Target, the archaeal sulfur reduction protein DsrE: MQTRFKKLSEASNQKSLGLLFFSGPYQSQAPETACKIANAALDKGYKVQIFLYMDAANCVLENQKEIHGIFNIGSAFEKLVERGVLIRVCNLCLSVRGTAKQMMKRKSDIGGRIKRAGTPDLSKIIQETDKFLVIY

Starting design, a 65-residue minibinder: DKNNLIFLIDKKPMNDMEKKVFKLLKKMIKVHKEMEKKGADEEEMEKALDPILREIIEAIKKYNQ

Folding the sequences together gives this model.
């Protein structure tokens, strides 16, 4: 039986970070904290993946209004996606909230950086990333 | 108003909630790999993994009460 193992992650020498949180925008600081951590990790050359669970799914809804003096979570997450962050959004969480049709999707931005996802995708993120954080 | 973080790979001493969450995260990976070997489809996989994720969230919420 073939027993040889080759670590492609070692050959790439890529550092990666996975994030999980479940608190919603505009009601807790977790979404803003996640953005700050993700941006800092990107600045250090990390690849970043974020799993949005429960109310955190609301972070990537379209048309969050820009209000002076309020940190716009939607705009912040759009910028993370533009920087190459992969976002996986709990599909059931969107469905039960009735917000799946409002999830951010832009053909020009796409390449699948924001996708509806389930718990198996979270498990894959945990397995694939070098560091994994839960923000609560 | 600061958020708390749980590091999966950090070997620092953990409180009881963090230890439980860490064990549950490892269980999720173990169950995932076992079900893959059995040829589980996506629905079967979600049914196996969802309860574990709910336990993780409950442990965190209970700690914050």
């Amino acid at each position: 039986m073939q027993t040889r193992f080759k670590k492609l992650s070692e050959a790439s020498n890529q550092k990666s970070l996975g994030l999980l949180f479940f608190s919603g925008p505009y009601q807790s600081q977790a979404p803003e904290t996640a953005c700050k951590i993700a941006n800092a990790a990107l600045d250090k050359g990390y690849k970043v993946q974020i799993f949005l669970y429960m109310d955190a799914a609301n972070c990537v809804l379209e048309n969050q209004k820009e209000i002076h003096g309020i940190f716009n979570i939607g705009s912040a997450f759009e910028k993370l996606v533009e920087r190459g962050v992969l976002i996986r959004v709990c599909n059931l969480c969107l469905s039960v909230r009735g917000t799946a049709k409002q999830m951010m999707k832009r053909k020009s931005d796409i390449g699948g950086r924001i996708k509806r996802a389930g718990t198996p995708d979270l498990s894959k993120i945990i397995q694939e990333t070098d560091k994994f954080l839960v923000i609560y | 108003d600061k958020n708390n973080l749980i590091f999966l790979i950090d070997k620092k001493p953990m409180n009881d909630m963090e230890k439980k969450v860490f064990k549950l995260l490892k269980k999720m990976i173990k169950v995932h790999k076992e079900m893959e070997k059995k040829g589980a489809d996506e629905e079967e996989m979600e049914k196996a993994l969802d309860p574990i994720l709910r336990e993780i969230i409950e442990a965190i919420k209970k700690y914050n009460q």

The binder's short strand pairs with the target's last strand, K131 to I135, and with its terminal Y136. The binder's two helices cover the target helix from T119 to Q127, and the second extends to target F22 and Y53. All structures and binding effects here are computed, and none is measured. Each mutant is made from, and compared with, the best design so far, called the incumbent.

## Mutant 1: D1->S, N3->E, N4->D

These mutations at the binder's N-terminus are predicted to impair binding. Binder N3 hydrogen-bonds to target A30 and T33, whereas E3 only rests against target Q29. S1 leaves Q29, and D4 gives up backbone pairing with target Y136. Binder L5 and I6 also lose contacts, although binder E18 gains a hydrogen bond to Y136. The strand appears to fray, but no single mutation can be blamed.

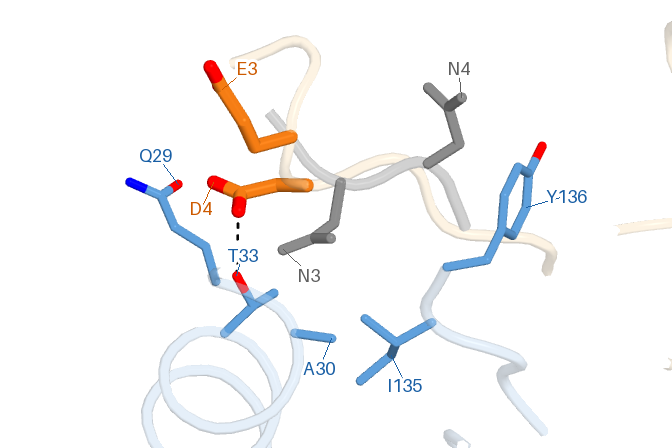
Binder N3->E and N4->D near target Q29, A30, T33, I135 and Y136, with old side chains gray, new ones orange and target residues blue. These views use one predicted model apiece and draw its polar contacts as dashes; the text counts only contacts that most of the models share.

## Mutant 2: I29->Q

The mutant is predicted to bind more weakly. In the binder's first helix, I29 lies against target I126 and Q127, while glutamine keeps only I126. The distant binder N3 also loses several contacts. A polar amide is probably a poorer partner than a hydrocarbon for this face of the target helix.

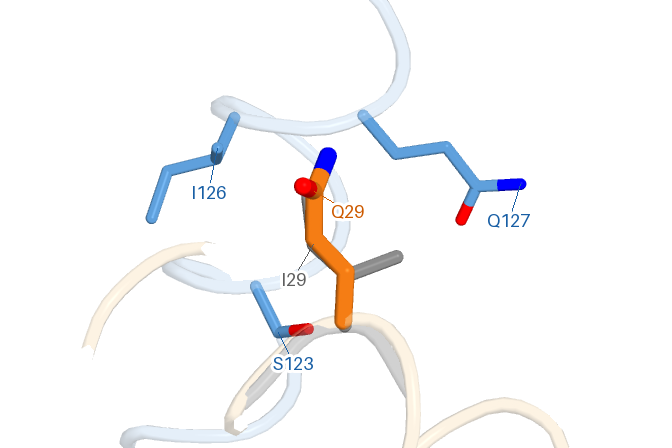
Binder I29->Q beside target S123, I126 and Q127.

## Mutant 3: N3->V, L49->T, I60->S

The predicted effect is strongly negative. No reliable bound arrangement emerges, so only the old contacts can guide an explanation. Valine cannot make the side-chain hydrogen bonds of binder N3. In the second helix, small polar residues replace L49, which covers target T119 and P120, and I60, which meets target F22 and Y136. Any of these losses could contribute.

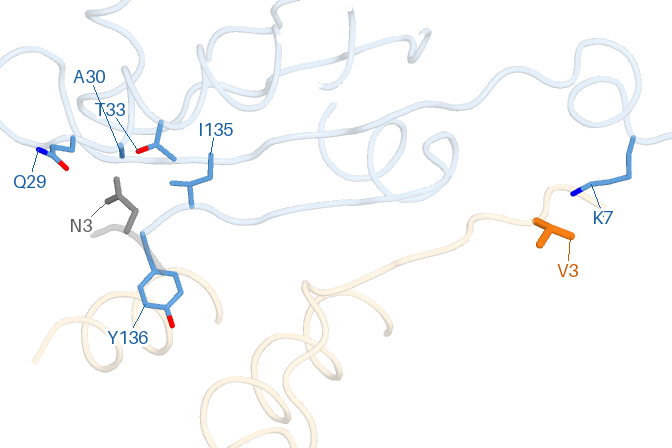
Binder N3->V, with the mutant laid onto the incumbent's pose, near target K7, Q29, A30, T33, I135 and Y136.

## Mutant 4: M17->F

Phenylalanine at this position in the binder's first helix is predicted to impair binding. Both side chains touch target Y136, so the contacts leave the result unexplained. A rigid ring may fit less comfortably than flexible methionine.

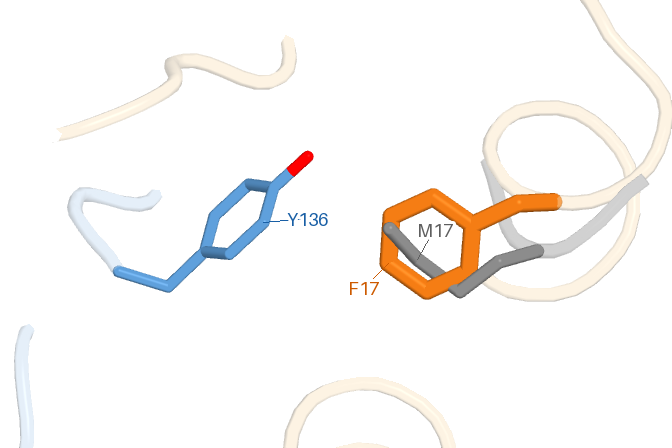
Binder M17->F next to target Y136.

## Mutant 5: M28->V

This mutant is predicted to bind much more weakly. Binder M28 reaches from the first helix to target T119, L122 and S123, but valine touches only S123. Binder K61 also loses target F22. The likely problem is reach, since a short, branched side chain leaves nonpolar L122 less well covered.

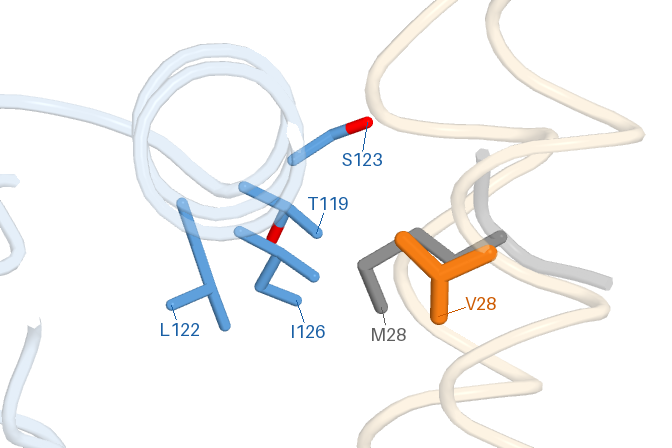
Binder M28->V facing target T119, L122, S123 and I126.

## Mutant 6: M45->I

Isoleucine here is predicted to improve binding, and the mutant becomes the incumbent. Old and new side chains both sit against target P120 from the binder's second helix, and binder M28 loses its contact with target T119. No added contact accounts for the gain, though the less flexible isoleucine may fit the proline ring better.

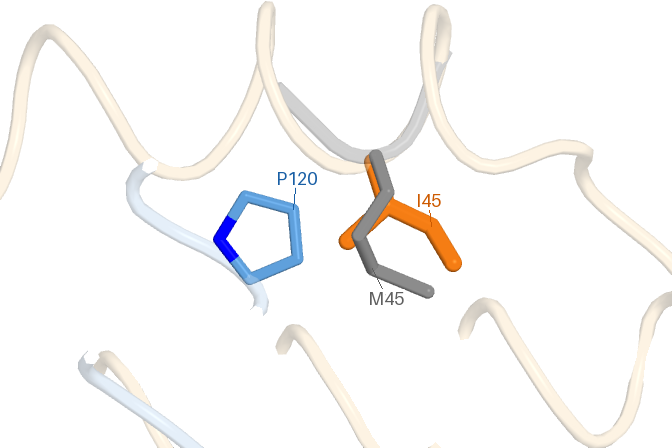
Binder M45->I against target P120.

## Mutant 7: K2->H, M17->L, K61->R

Together these have a negative predicted effect. Binder position 2 loses its faint contact with target Y136, and L17 only grazes the ring that methionine rests on. R61 skims target F22 and M54, where lysine sits against F22. Binder L8 gains target L133, but L5 loses its packing and I6 its backbone pairing. The cost could come from any of these shifts.

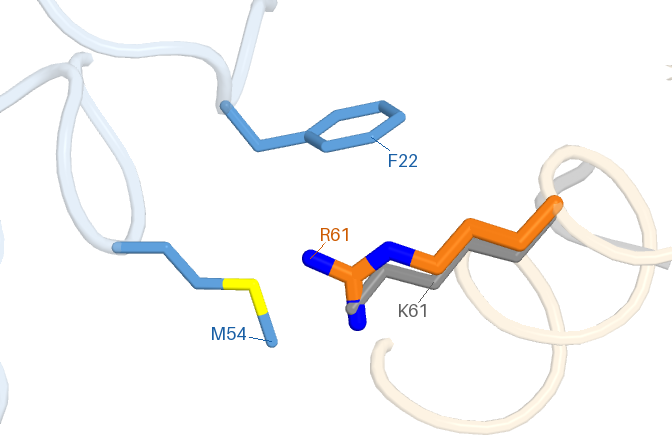
Binder K61->R near target F22 and M54.

## Mutant 8: I29->V

Predicted binding is essentially unchanged, so the incumbent stays. Valine keeps both target I126 and Q127. Binder H32 and K33 gain contacts with Q127 and M28 regains target T119, while K61 loses target F22. Set beside the glutamine result, this suggests that nonpolar character matters more here than an extra carbon.

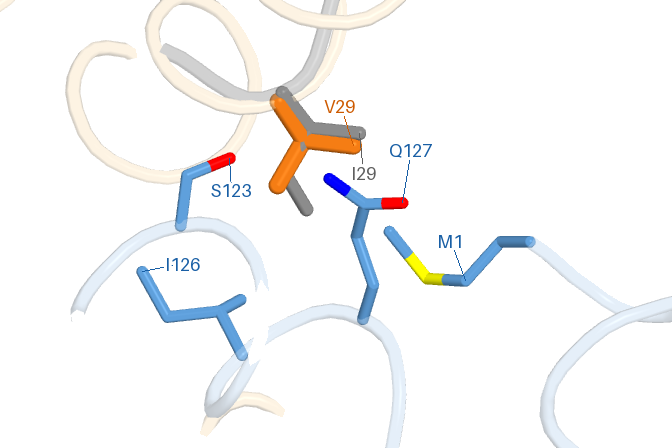
Binder I29->V with target M1, S123, I126 and Q127.

## Mutant 9: I9->L, E42->Y, N64->K

The combination is predicted to bind more tightly and becomes the incumbent. Binder E42, in the second helix, holds a negative charge close to target D121. Tyrosine removes that repulsion, lies against target P120 and D121, and hydrogen-bonds to D121 and the backbone of target G118. Binder L9 settles against target K131, where I9 has no stable contact in the preceding design. K64 keeps asparagine's contact with target Y136 and adds a hydrogen bond to its backbone.

Elsewhere, binder E36 forms a salt bridge with target K124 and the backbone of binder E46 bonds to target T119, while binder L49 leaves P120. Each mutation is a plausible contributor, but their shares cannot be separated.

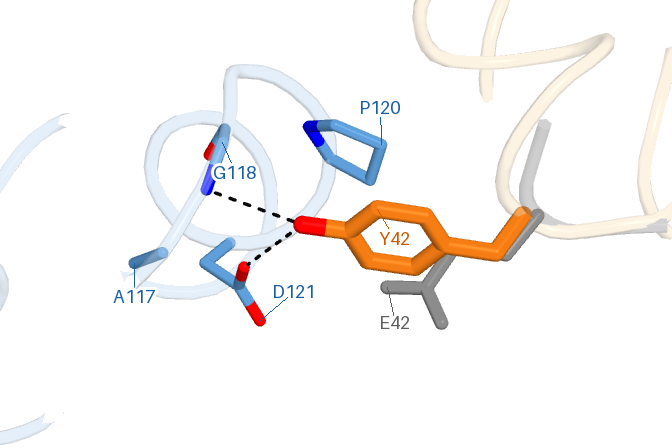
Binder E42->Y among target A117, G118, P120 and D121.

## Mutant 10: L5->A, F7->E, D50->N

The predicted effect is neutral, and the mutations are not kept. On the binder's strand, A5 gives up leucine's packing against target I37 and I135. E7 stays on target L133 and adds a salt bridge to target K131. In the second helix, N50 preserves aspartate's hydrogen bond to target T119. Either gains offset losses, or these changes matter little.

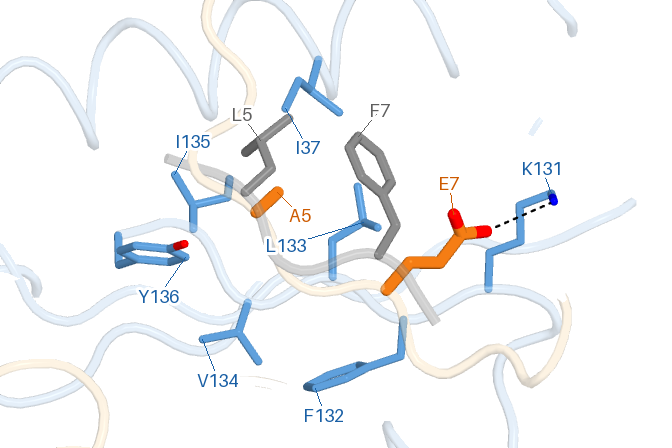
Binder L5->A and F7->E beside target I37 and K131 through Y136.

## Mutant 11: I29->V

On the updated incumbent, valine again leaves predicted binding about the same and is not adopted. It covers target I126 and Q127 as isoleucine does, which supports the view that either branched nonpolar residue serves.

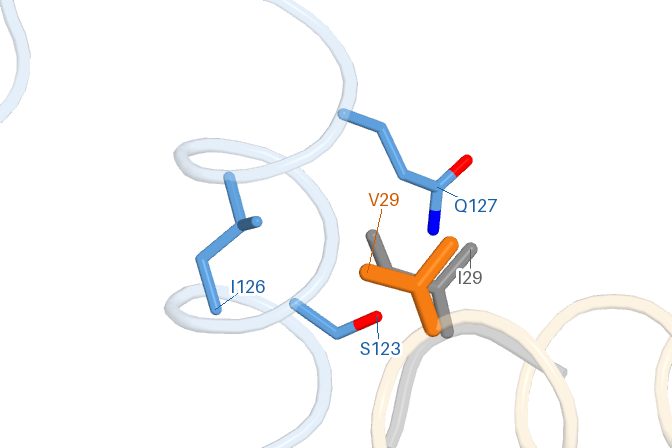
Binder I29->V alongside target S123, I126 and Q127.

## Mutant 12: F7->E

Alone, this mutation has no clear predicted effect. Binder F7 rests on target L133, whereas glutamate merely brushes target K44, and the salt bridge of mutant 10 does not recur. Neither the ring nor that charge pair appears essential.

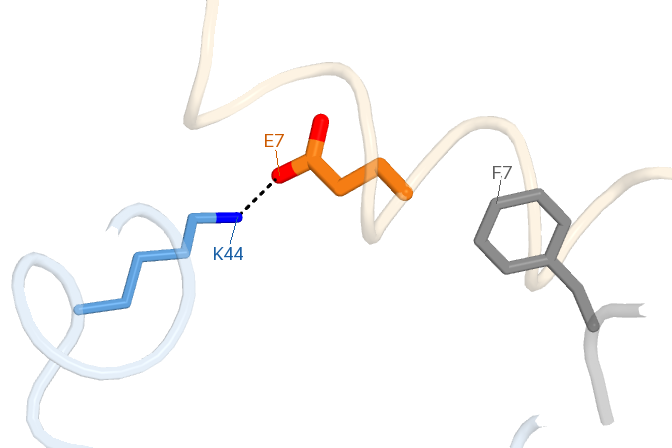
Binder F7->E near target K44, with the old binder laid onto the new pose.

## Mutant 13: M28->Q, I29->Q, E46->D

These mutations are predicted to impair binding severely. Binder Q28 loses methionine's hold on target T119 and L122, and Q29 trades target I126 and Q127 for hydrogen bonds to target S123. D46 adds hydrogen bonds to T119, while binder D50 switches from T119 to target Y53. Binder L25 and Y63 lose target F132 and Y136, respectively. The new polar bonds apparently cannot replace the nonpolar packing. That reading fits mutants 2 and 5, though the role of D46 is unresolved.

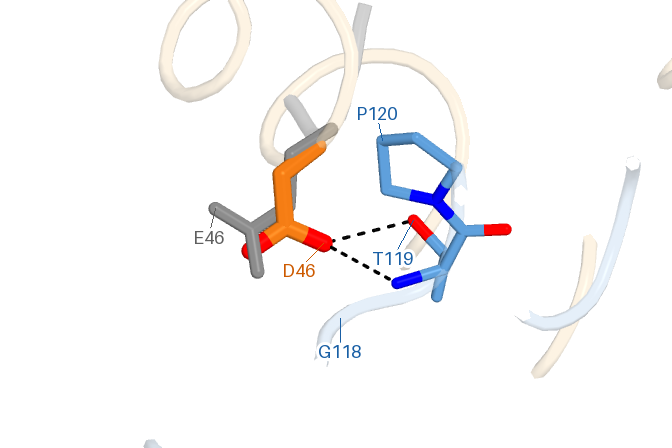
Binder E46->D beside target G118, T119 and P120.

## Mutant 14: L5->A

The mutant is predicted to bind about as well as the incumbent, which stays. Alanine loses target I37 and I135 and only grazes target V134 and Y136. Leucine's packing therefore seems dispensable, and its loss alone is unlikely to explain mutants 1 and 7.

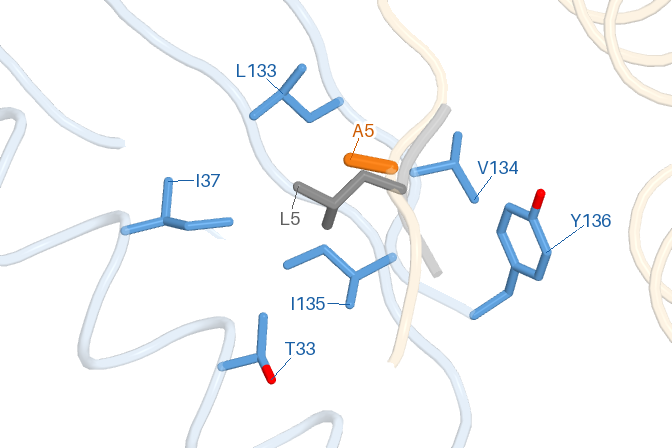
Binder L5->A near target T33, I37 and L133 through Y136.

## Mutant 15: I6->L, F7->T, I29->V

Predicted binding hardly moves, and none of the mutations carries forward. Binder T7 still touches target L133, and V29 retains target I126 and Q127. L6, however, keeps neither isoleucine's backbone pairing with target V134 nor its packing on V134 and Y136. The contacts do not explain why this costs so little, but the helices may carry most of the interaction.

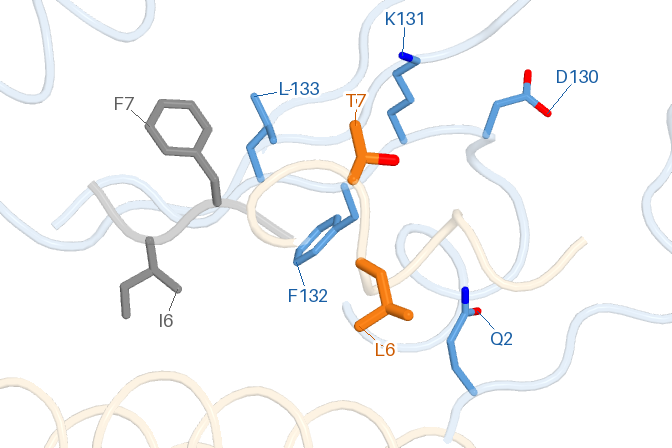
Binder I6->L and F7->T near target Q2 and D130 through L133, with the old binder laid onto the new pose.

## Mutant 16: L8->V

This mutation makes little predicted difference and is not retained. Just past the binder's strand, L8 lies against target F132, which the shorter valine scarcely reaches. Binder N3 gains a contact with target A30. Binder L25 also covers F132, which may explain the tolerance.

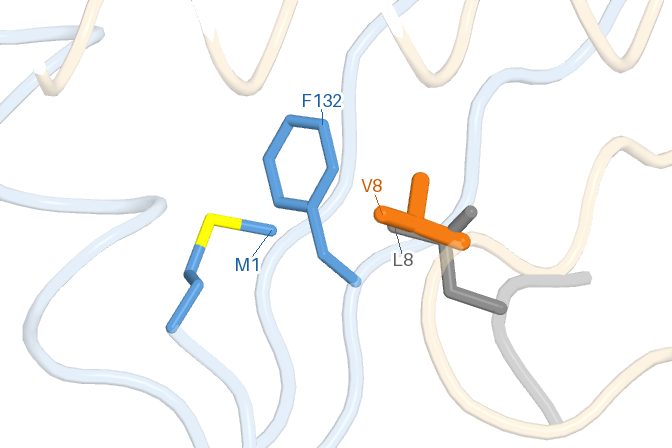
Binder L8->V with target M1 and F132.

## Mutant 17: K33->E, L49->A, L53->I

The predicted effect is negative and large. Binder E33 nearly loses target Q127, and A49 nearly loses target T119. I53 keeps target Y53 and T119 but misses target L122, which leucine reaches. The binder shifts, gaining contacts through F7 and M28 while N4 separates from target Y136 and L5 from target I37. Thinner packing around T119 and L122 is a plausible cause, although the charge reversal may also matter.

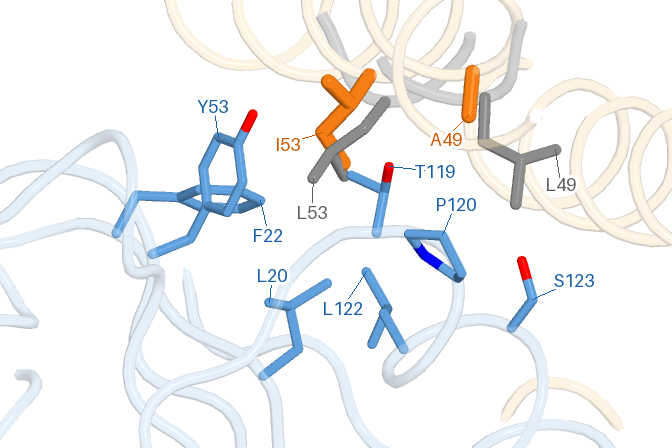
Binder L53->I and L49->A among target L20, F22, Y53, T119, P120, L122 and S123.

## What the target wants

The best design overall is mutant 9, which carries I9->L, E42->Y, M45->I and N64->K. It is predicted to bind much more tightly than the starting design, with a confidently modelled interface.

Final sequence: DKNNLIFLLDKKPMNDMEKKVFKLLKKMIKVHKEMEKKGADYEEIEKALDPILREIIEAIKKYKQ

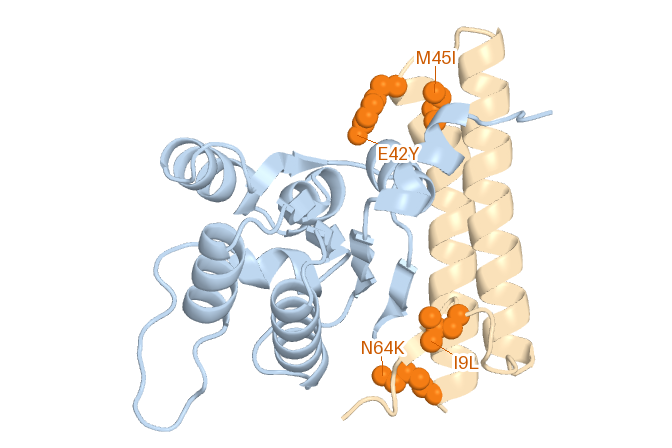
The final complex, with the target pale blue, the binder pale orange and side chains that differ from the start as orange spheres.

The predictions favor close nonpolar packing on the target helix from T119 to Q127. Binder position 28 appears to need methionine's reach to target L122, position 29 accepts isoleucine or valine, and position 45 prefers isoleucine to methionine against target P120. Leucines at binder 49 and 53, and isoleucine at 60 beside target F22 and Y136, are worth keeping, although they are only changed in combinations.

Around that core, the favored design places a hydrogen-bonding tyrosine at binder 42 near target D121, leucine at 9 against target K131 and lysine at 64 by target Y136, a set supported only as a group. Binder M17 is preferred to phenylalanine beside Y136, and the native N-terminal residues fare better than the more acidic replacement. Binder positions 5, 7 and 8 tolerate smaller side chains and offer room for variation.

The predictions argue against shortening binder M28, putting glutamine at position 29, or trading the helices' nonpolar contacts for hydrogen bonds. An acidic side chain next to target D121 is probably best avoided too.